# Reshaping a minibinder against formate dehydrogenase

The starting design is an 87-residue, four-helix minibinder that sits against a largely helical surface of a Bacillaceae formate dehydrogenase. All structures and binding outcomes here are computed predictions, not assay results.

Target sequence: MNPLQKRFSLIRGKFFERAIDCVTPELASIQPVGFNNTIHWHLGHTLFVTEKFLLDHPRAGNLPDNYVNFFAQGTSPADWTDAVPSYSVLIQQFKEQLDRLLAIPEERLNEKLEKPFKGFTTYSEMVNLALFHETYHMGQIHAMLRVINAAQK

Starting binder: MAEELPRLAIREAADAVVDFFVEEMREDDGGEATEEEYDSLREFLFRILKTPNDEIEDLVEEYAEETQDDPVFNYFVKIAKAFVEII

Structure prediction before any mutation:
């Protein structure tokens, strides 16, 4: 496993997944005081963005096409329909996505992007952006859970 | 009962991400970071992780201004600015 893939194993496979393992669908649907969204959304958003940035090239990723409507930047449960995946489905997809991330061949990390993204030119730079993004949403989920748990007491 | 992710694990994740950024830095980004610069990067990431979504852009702009004369921070600030647009 290359060093970048080891970081996804650590951040997602150890830290992020532990943060969500104890969150029930009921807790995940609560919008805590001081937050603009839910844990359910943050998980889906993290899954969607990582798929789009790291796994959607050279071919389409594995996620349904309608996830953009539920989890893209600027969305919330107010935008959701019956078609929104359950929290449990997202957890399973999150774990399966890690397997695909760990399978990224080492030579891909030095490849140039087909089209530069915000001044970034290599796949490795996109991995860095995705890791920063995942770490942030893990931190937000942790903070949300603390508020949720305090309110239920 | 829902258990919380330990604060140490969040700190370990932040430290790993900073190490990762330092590995990707180029000469026109100032090259290798000093220990003081390393600590600054770690602290900034840790602040971001604890900052609400609607306050992140202001935090990133503040840091970009504070570090604008030290190229070692260019790569990290570039990532943080791109990050603001996708969260």
């Amino acid at each position: 496993m290359n060093p970048l893939q080891k970081r996804f194993s650590l951040i997602r496979g150890k830290f992020f997944e532990r943060a969500i393992d104890c969150v029930t669908p009921e807790l995940a649907s609560i919008q805590p005081v001081g937050f603009n969204n839910t844990i359910h959304w943050h998980l889906g958003h993290t899954l969607f963005v990582t798929e789009k940035f790291l796994l959607d090239h050279p071919r389409a990723g594995n996620l349904p096409d309608n996830y953009v409507n539920f989890f893209a930047q600027g969305t919330s449960p107010a935008d959701w329909t019956d078609a929104v995946p359950s929290y449990s489905v997202l957890i399973q997809q999150f774990k399966e996505q890690l397997d695909r991330l760990l399978a990224i061949p080492e030579e891909r990390l030095n490849e140039k992007l087909e089209k530069p993204f915000k001044g970034f030119t290599t796949y490795s730079e996109m991995v860095n952006l995705a890791l920063f993004h995942e770490t942030y949403h893990m931190g937000q989920i942790h903070a949300m859970l603390r508020v949720i748990n305090a309110a239920q007491k | 009962m829902a258990e919380e992710l330990p604060r140490l694990a969040i700190r370990e994740a932040a430290d790993a991400v900073v190490d990762f950024f330092v590995e990707e830095m180029r000469e026109d980004d100032g090259g290798e970071a000093t220990e003081e610069e390393y600590d600054s990067l770690r602290e900034f990431l840790f602040r971001i992780l604890k900052t609400p979504n609607d306050e992140i852009e202001d935090l990133v702009e503040e840091y970009a201004e504070e570090t604008q004369d030290d190229p070692v921070f260019n790569y990290f600030v570039k990532i943080a600015k791109a990050f603001v647009e996708i969260i």

The binder's first helix runs past target R7, F15 and H142. Binder L45, I48 and L49 in helix 2, with F76, I79 and F83 in helix 4, gather around target F132 and Y136. Near the tail, binder I86 meets target H45, F53, L129 and H133.

Each variant is made from, and compared with, the parent sequence: the best design so far.

## E4W, E23M, L45V

What happens when two glutamates turn hydrophobic and a leucine shortens? Predicted affinity falls. Binder M23 cannot keep the salt bridge to target R7, and V45 only grazes target F132, so either loss may contribute. Binder position 4 has no stable contact before or after.

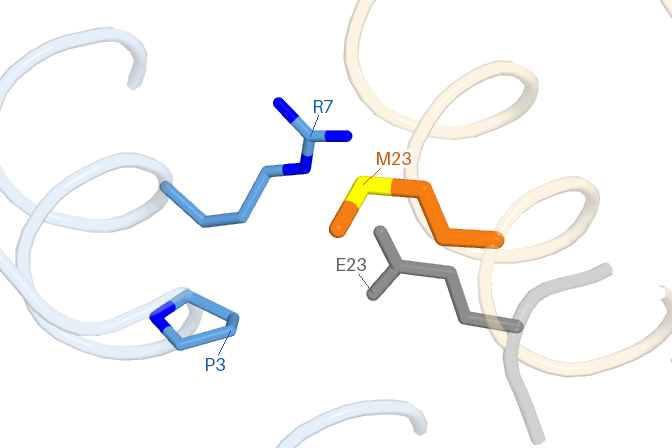
E23M beside target P3 and R7, with the old side chain gray, the new one orange and target residues blue. Each close-up shows one of several predicted models, with close polar atoms joined by dashes; only those that persist from model to model count as bonds in the text.

## L49E, I86K, I87T

How do polar residues fare at three hydrophobic positions? They are predicted to impair binding severely. The binder shifts, and its E49 hydrogen-bonds to target Y136 but leaves T135 and Q140. Binder K86 and T87 give up the tail's packing, probably in part because lysine suits target F53 and L129 poorly.

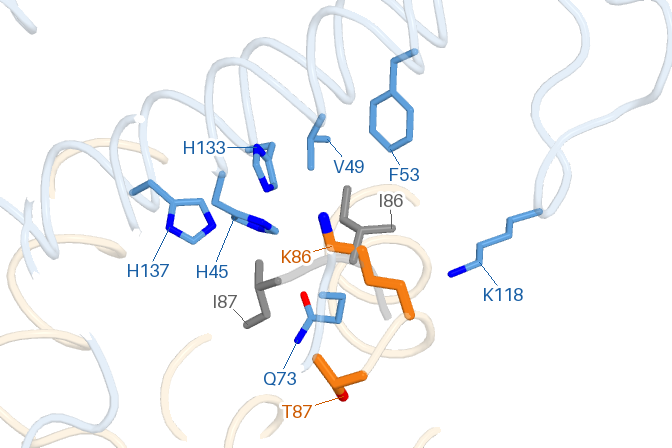
I86K and I87T with target H45, F53, Q73, K118 and H133.

## A9E, F20Y, F76L

What if two phenylalanines change alongside A9E? Predicted affinity falls. Binder Y20 gains a hydrogen bond to target N128, but E9 loses target F15 and L76 loses target F132. The lost packing may outweigh the new bond.

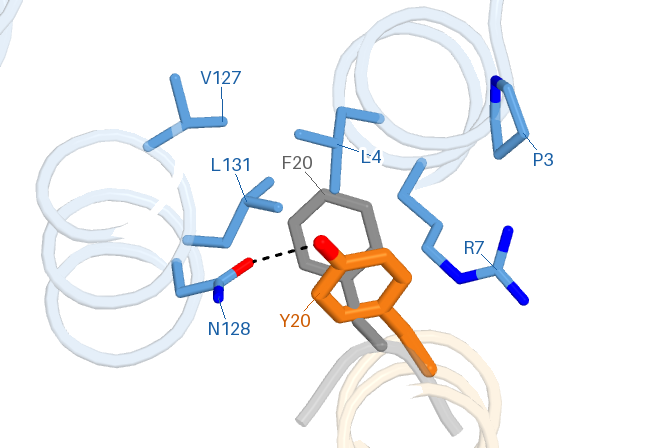
F20Y among target L4, R7, N128 and L131.

## A2N, L49V, Y75F

What follows from A2N, a shorter residue 49 and a hydroxyl removed at 75? Predicted affinity falls steeply. In the parent sequence, L49 rests on target T135 and Y136, and Y75 hydrogen-bonds to target N128. Both interactions could suffer, but the variant cannot be placed reliably.

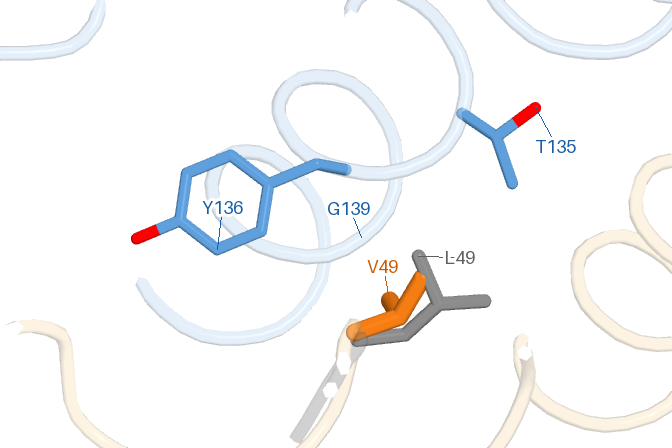
L49V near target T135, Y136 and G139.

## E4W, A80W, A82W

What do three tryptophans do? They are predicted to impair binding greatly, and no dependable arrangement emerges. Binder A80 lies against target F132, and A82 against target K118, F120 and L129, so large rings plausibly crowd this face of helix 4.

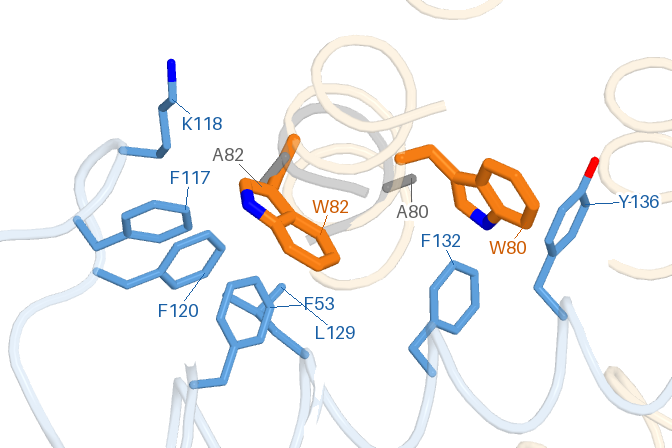
A80W and A82W with target K118, F120, L129 and F132.

## I10N, L45I, K50T

How does a polar residue 10 combine with two changes in helix 2? Predicted affinity falls sharply. As the binder moves, N10 trades packing on target H142 for a hydrogen bond to Q140. Binder I45, like valine earlier, scarcely reaches target F132, suggesting that branching near the backbone fits poorly. Binder position 50 still lacks a lasting contact.

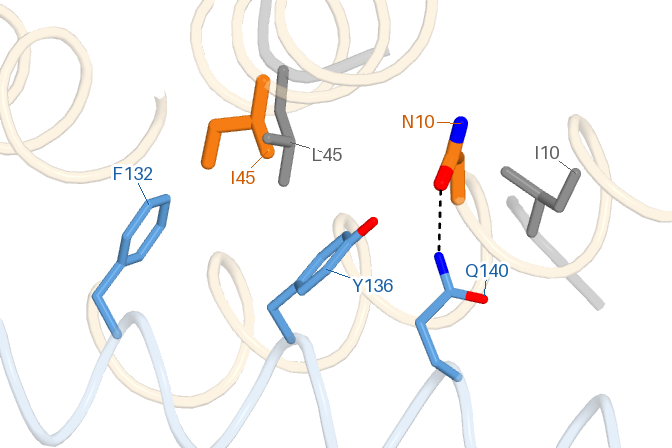
I10N and L45I, overlaid beside target F132, Y136 and Q140.

## E24D, L49R, E85H

What comes of replacing two glutamates and putting arginine at 49? The variant is predicted to impair binding heavily. In a shifted pose, binder D24 pairs with target R7, but the salt bridges from binder positions 23 and 85 disappear. Binder R49 leaves target T135 and Y136 for the backbone of G34, possibly a costly loss of packing.

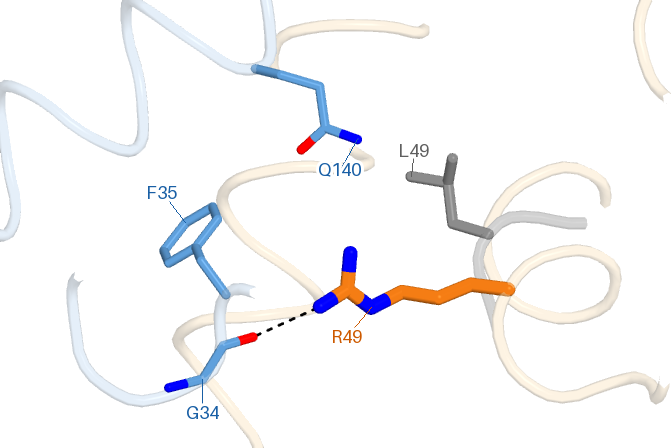
L49R, overlaid near target G34, F35 and Q140.

## A2L, A9S, L45M

What if two alanines grow and residue 45 becomes methionine? Predicted affinity rises. Binder L2 reaches target L27 and N149, where alanine only brushed C22, while S9 eases away from target F15. Flexible, unbranched M45 keeps target F132 and adds T135. The wider packing may explain the gain, though no change is isolated. All three enter the parent sequence.

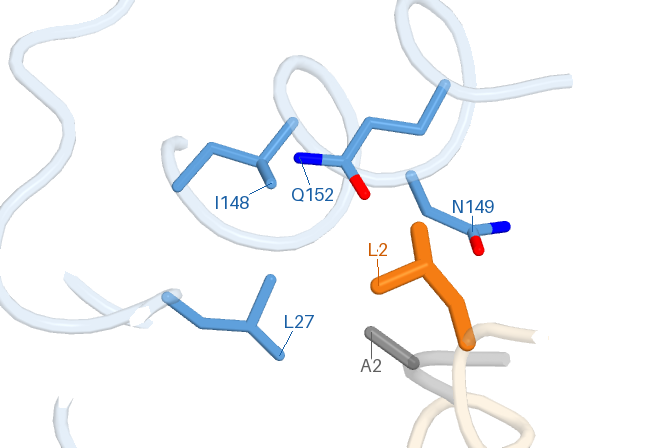
A2L, overlaid beside target L27, I148 and N149.

## L2S, F20A, I87K

How does the binder respond to changes at both ends and at F20? Predicted affinity falls a long way, leaving no trustworthy pose. The replaced side chains cover three target patches: L27 and N149, R7 and L10, and Y136. Serine, alanine and lysine probably offer too little nonpolar surface in exchange.

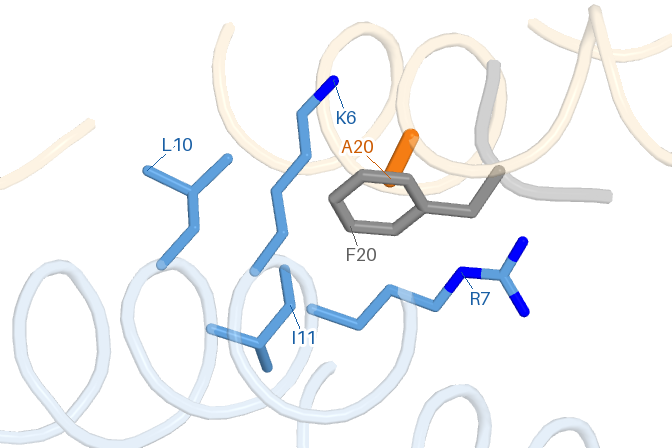
F20A, overlaid near target K6, R7, L10 and I11.

## L5I, F76A, A80E

What does L5I do alongside a ring removed and a charge added in helix 4? The combination is predicted to impair binding severely, and its placement is uncertain. In the parent sequence, L5 meets target L145, R146 and N149, while F76 and A80 both touch target F132. A cavity and a carboxylate would likely suit that ring poorly.

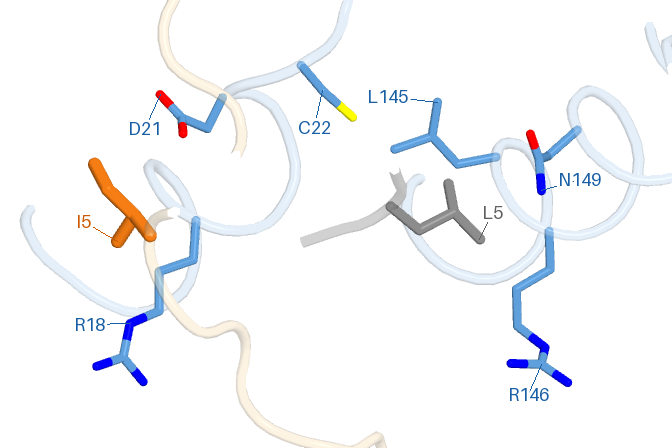
L5I, overlaid among target R18, C22, L145, R146 and N149.

## F20H, L49I, F83Y

What happens with three replacements of similar size? Predicted affinity falls steeply, and no reliable structure shows why. Binder H20 and Y83 add polarity where phenylalanines meet target L10 and F132, respectively, while I49 alters the shape facing target Y136. Any of these could matter.

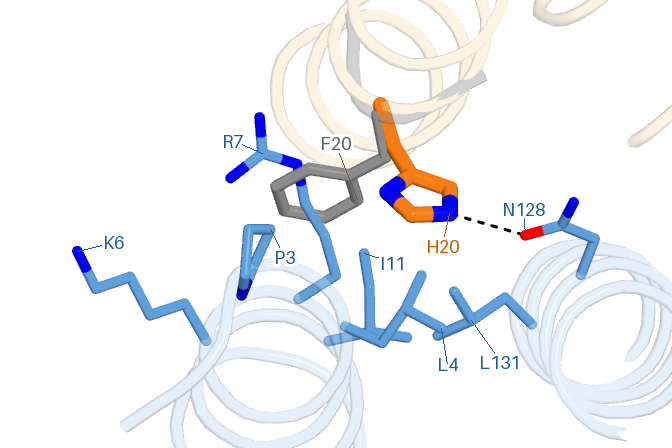
F20H with target R7, I11, N128 and L131.

## L8Y, V17T, L49Y

How do three hydroxyl-bearing side chains fare? They are predicted to impair binding greatly. Binder T17 and Y49 both hydrogen-bond to target T135, while Y8 keeps target F15 and H142 but loses A19 and M138. The new bonds may not repay the cost of stripping water from hydroxyls.

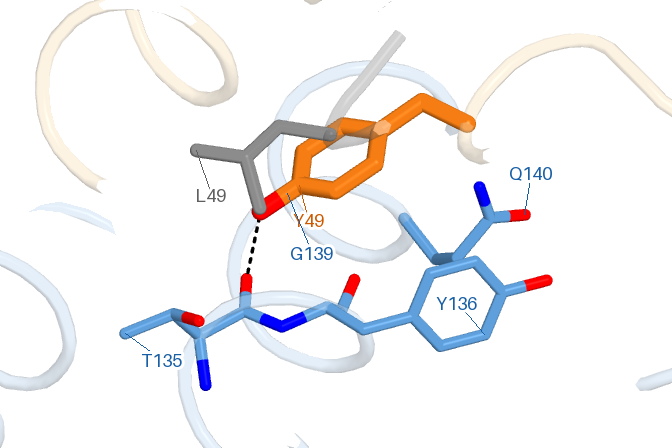
L49Y beside target T135, Y136, G139 and Q140.

## I48W, I79W, F83Q

What if two isoleucines become tryptophan and F83 becomes glutamine? Predicted affinity falls sharply, with no credible placement. All three original binder residues touch target F132, so the added bulk and polar amide probably disrupt a closely fitted cluster.

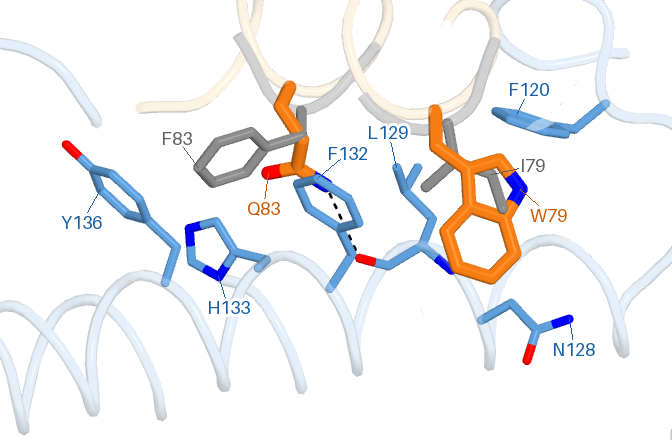
I79W and F83Q with target F120, L129, F132 and Y136.

## E24I, L49F, A82G

What results from removing a charge, adding a ring and trimming a methyl group? The variant is predicted to improve binding and becomes the parent sequence. The binder shifts, with F49 lying on target Y136, G139 and Q140; glycine's lack of a side chain may leave room for the ring. Binder I24 exchanges polar bonds for packing against target R7, and G82 only skims target F117, F120 and L129. The three changes share the credit.

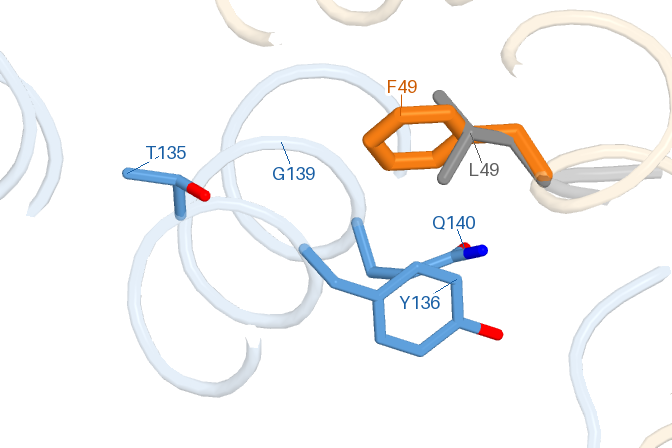
L49F, overlaid beside target T135, Y136, G139 and Q140.

## L5A, A13S, F83L

How do two smaller hydrophobic residues combine with a serine? Predicted affinity falls heavily. Binder L83 keeps the same target partners, F132, H133 and Y136, while S13 leaves target G139 to hydrogen-bond with H142. A backbone bond to target R146 passes from binder R7 to A5. These contacts do not explain so large a drop.

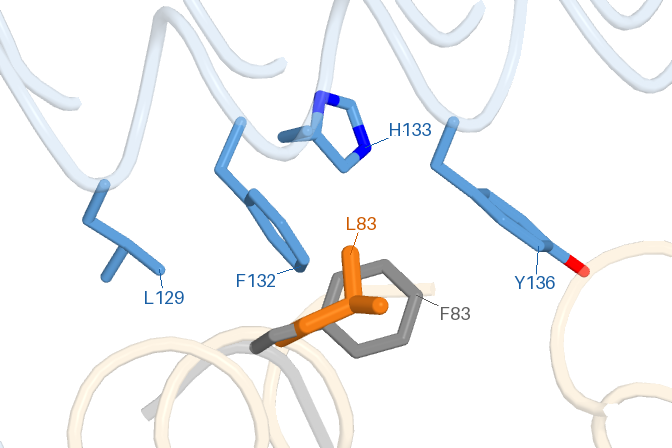
F83L among target L129, F132, H133 and Y136.

## R7D, I56L, I87V

What does a charge reversal do with two conservative changes? Predicted affinity holds about level, and the parent sequence stays. Binder D7 loses target L145 and R146, and L56 makes no stable contact. Binder V87 keeps its backbone bond to target H45 and adds packing on Y136, so gains and losses may cancel.

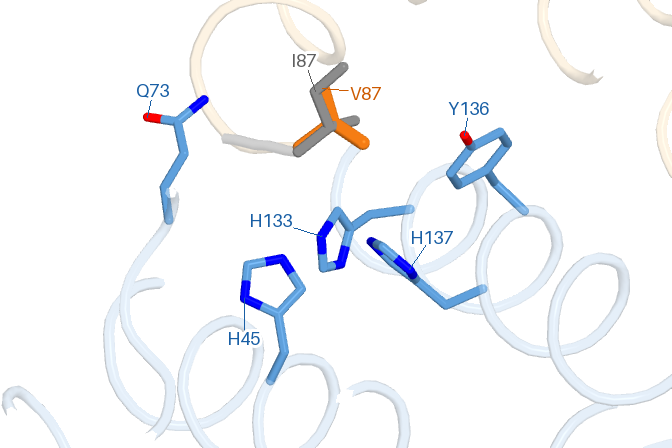
I87V near target H45, Q73 and Y136.

## A13N, I24D, G82L

What if two small residues grow and position 24 turns acidic again? This is predicted to impair binding severely. Binder N13 bonds to target R18, D24 pairs with target R7, and L82 settles against target F117, K118 and F120. However, binder F20, E27 and D28 lose links to target T135, R7 and N128, respectively. The larger residues may unsettle the overall fit.

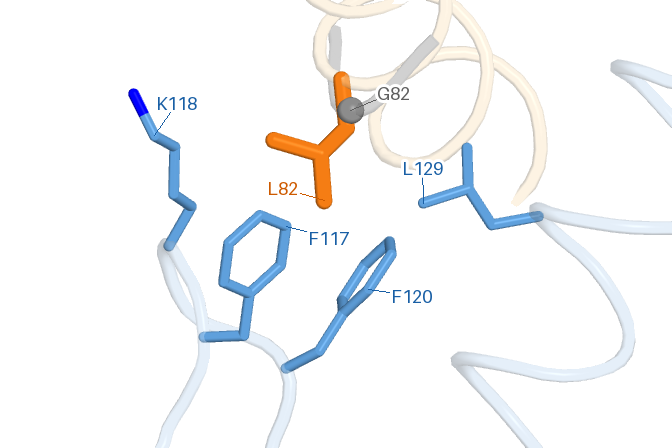
G82L with target F117, K118, F120 and L129.

## S9Y, A16D, I87V

How does I87V fare with a new ring and charge in helix 1? Predicted affinity rises, and all three changes are kept. Where serine only grazed target R146, binder Y9 spreads over A143, R146 and V147. Binder D16 forms a salt bridge to target R18 from a previously unengaged position, and V87 again meets target Y136. Since I87V also appears in a neutral variant, helix 1 is the likelier source of the gain.

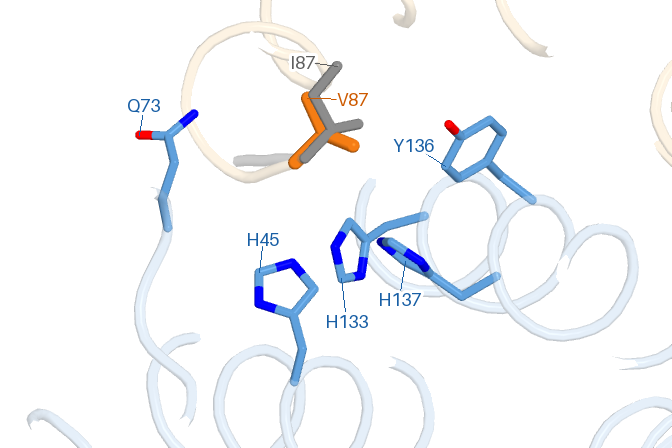
I87V beside target H45, H133 and Y136.

## The best design and what this target wants

This last variant is the best overall, with predicted affinity far above the start. It carries A2L, A9Y, A16D, E24I, L45M, L49F, A82G and I87V.

Final binder: MLEELPRLYIREAADDVVDFFVEIMREDDGGEATEEEYDSLREFMFRIFKTPNDEIEDLVEEYAEETQDDPVFNYFVKIAKGFVEIV

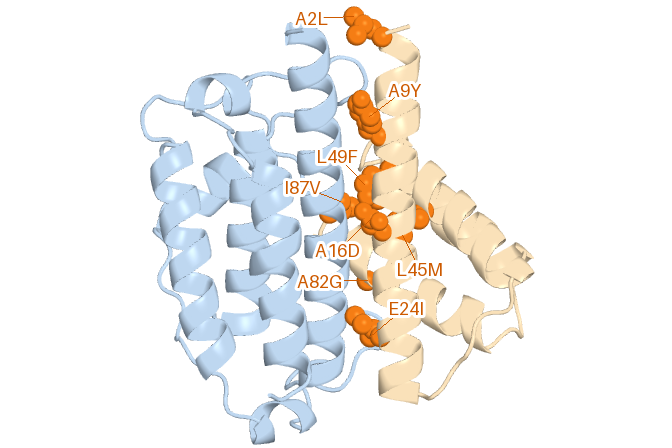
The final complex, with the target pale blue, the binder pale orange and side chains that differ from the start as orange spheres.

The predictions favor a hydrophobic center around target F132 and Y136, supplied by binder V17, F21, M45, I48, F49, I79 and F83. Methionine is favored at 45, and phenylalanine at 49, 83 and 20, the last covering target L10 and I11. At the tail, aliphatic I86 and V87 combine packing with backbone bonds to target H45.

Around the edge, the predictions favor acidic residues facing positive charges: binder E12, D16 and E85 pair with target R146, R18 and K118, respectively, and binder E27 and D28 with target R7. They also favor a binder with tyrosine at 9, isoleucine at 24 and small residues at 13, 80 and 82.

Changes to avoid include polar groups in the center or at 86 and 87, valine or isoleucine at 45 or 49, and tryptophans around target F132. Because every variant combines three changes, these preferences for single positions remain inferences.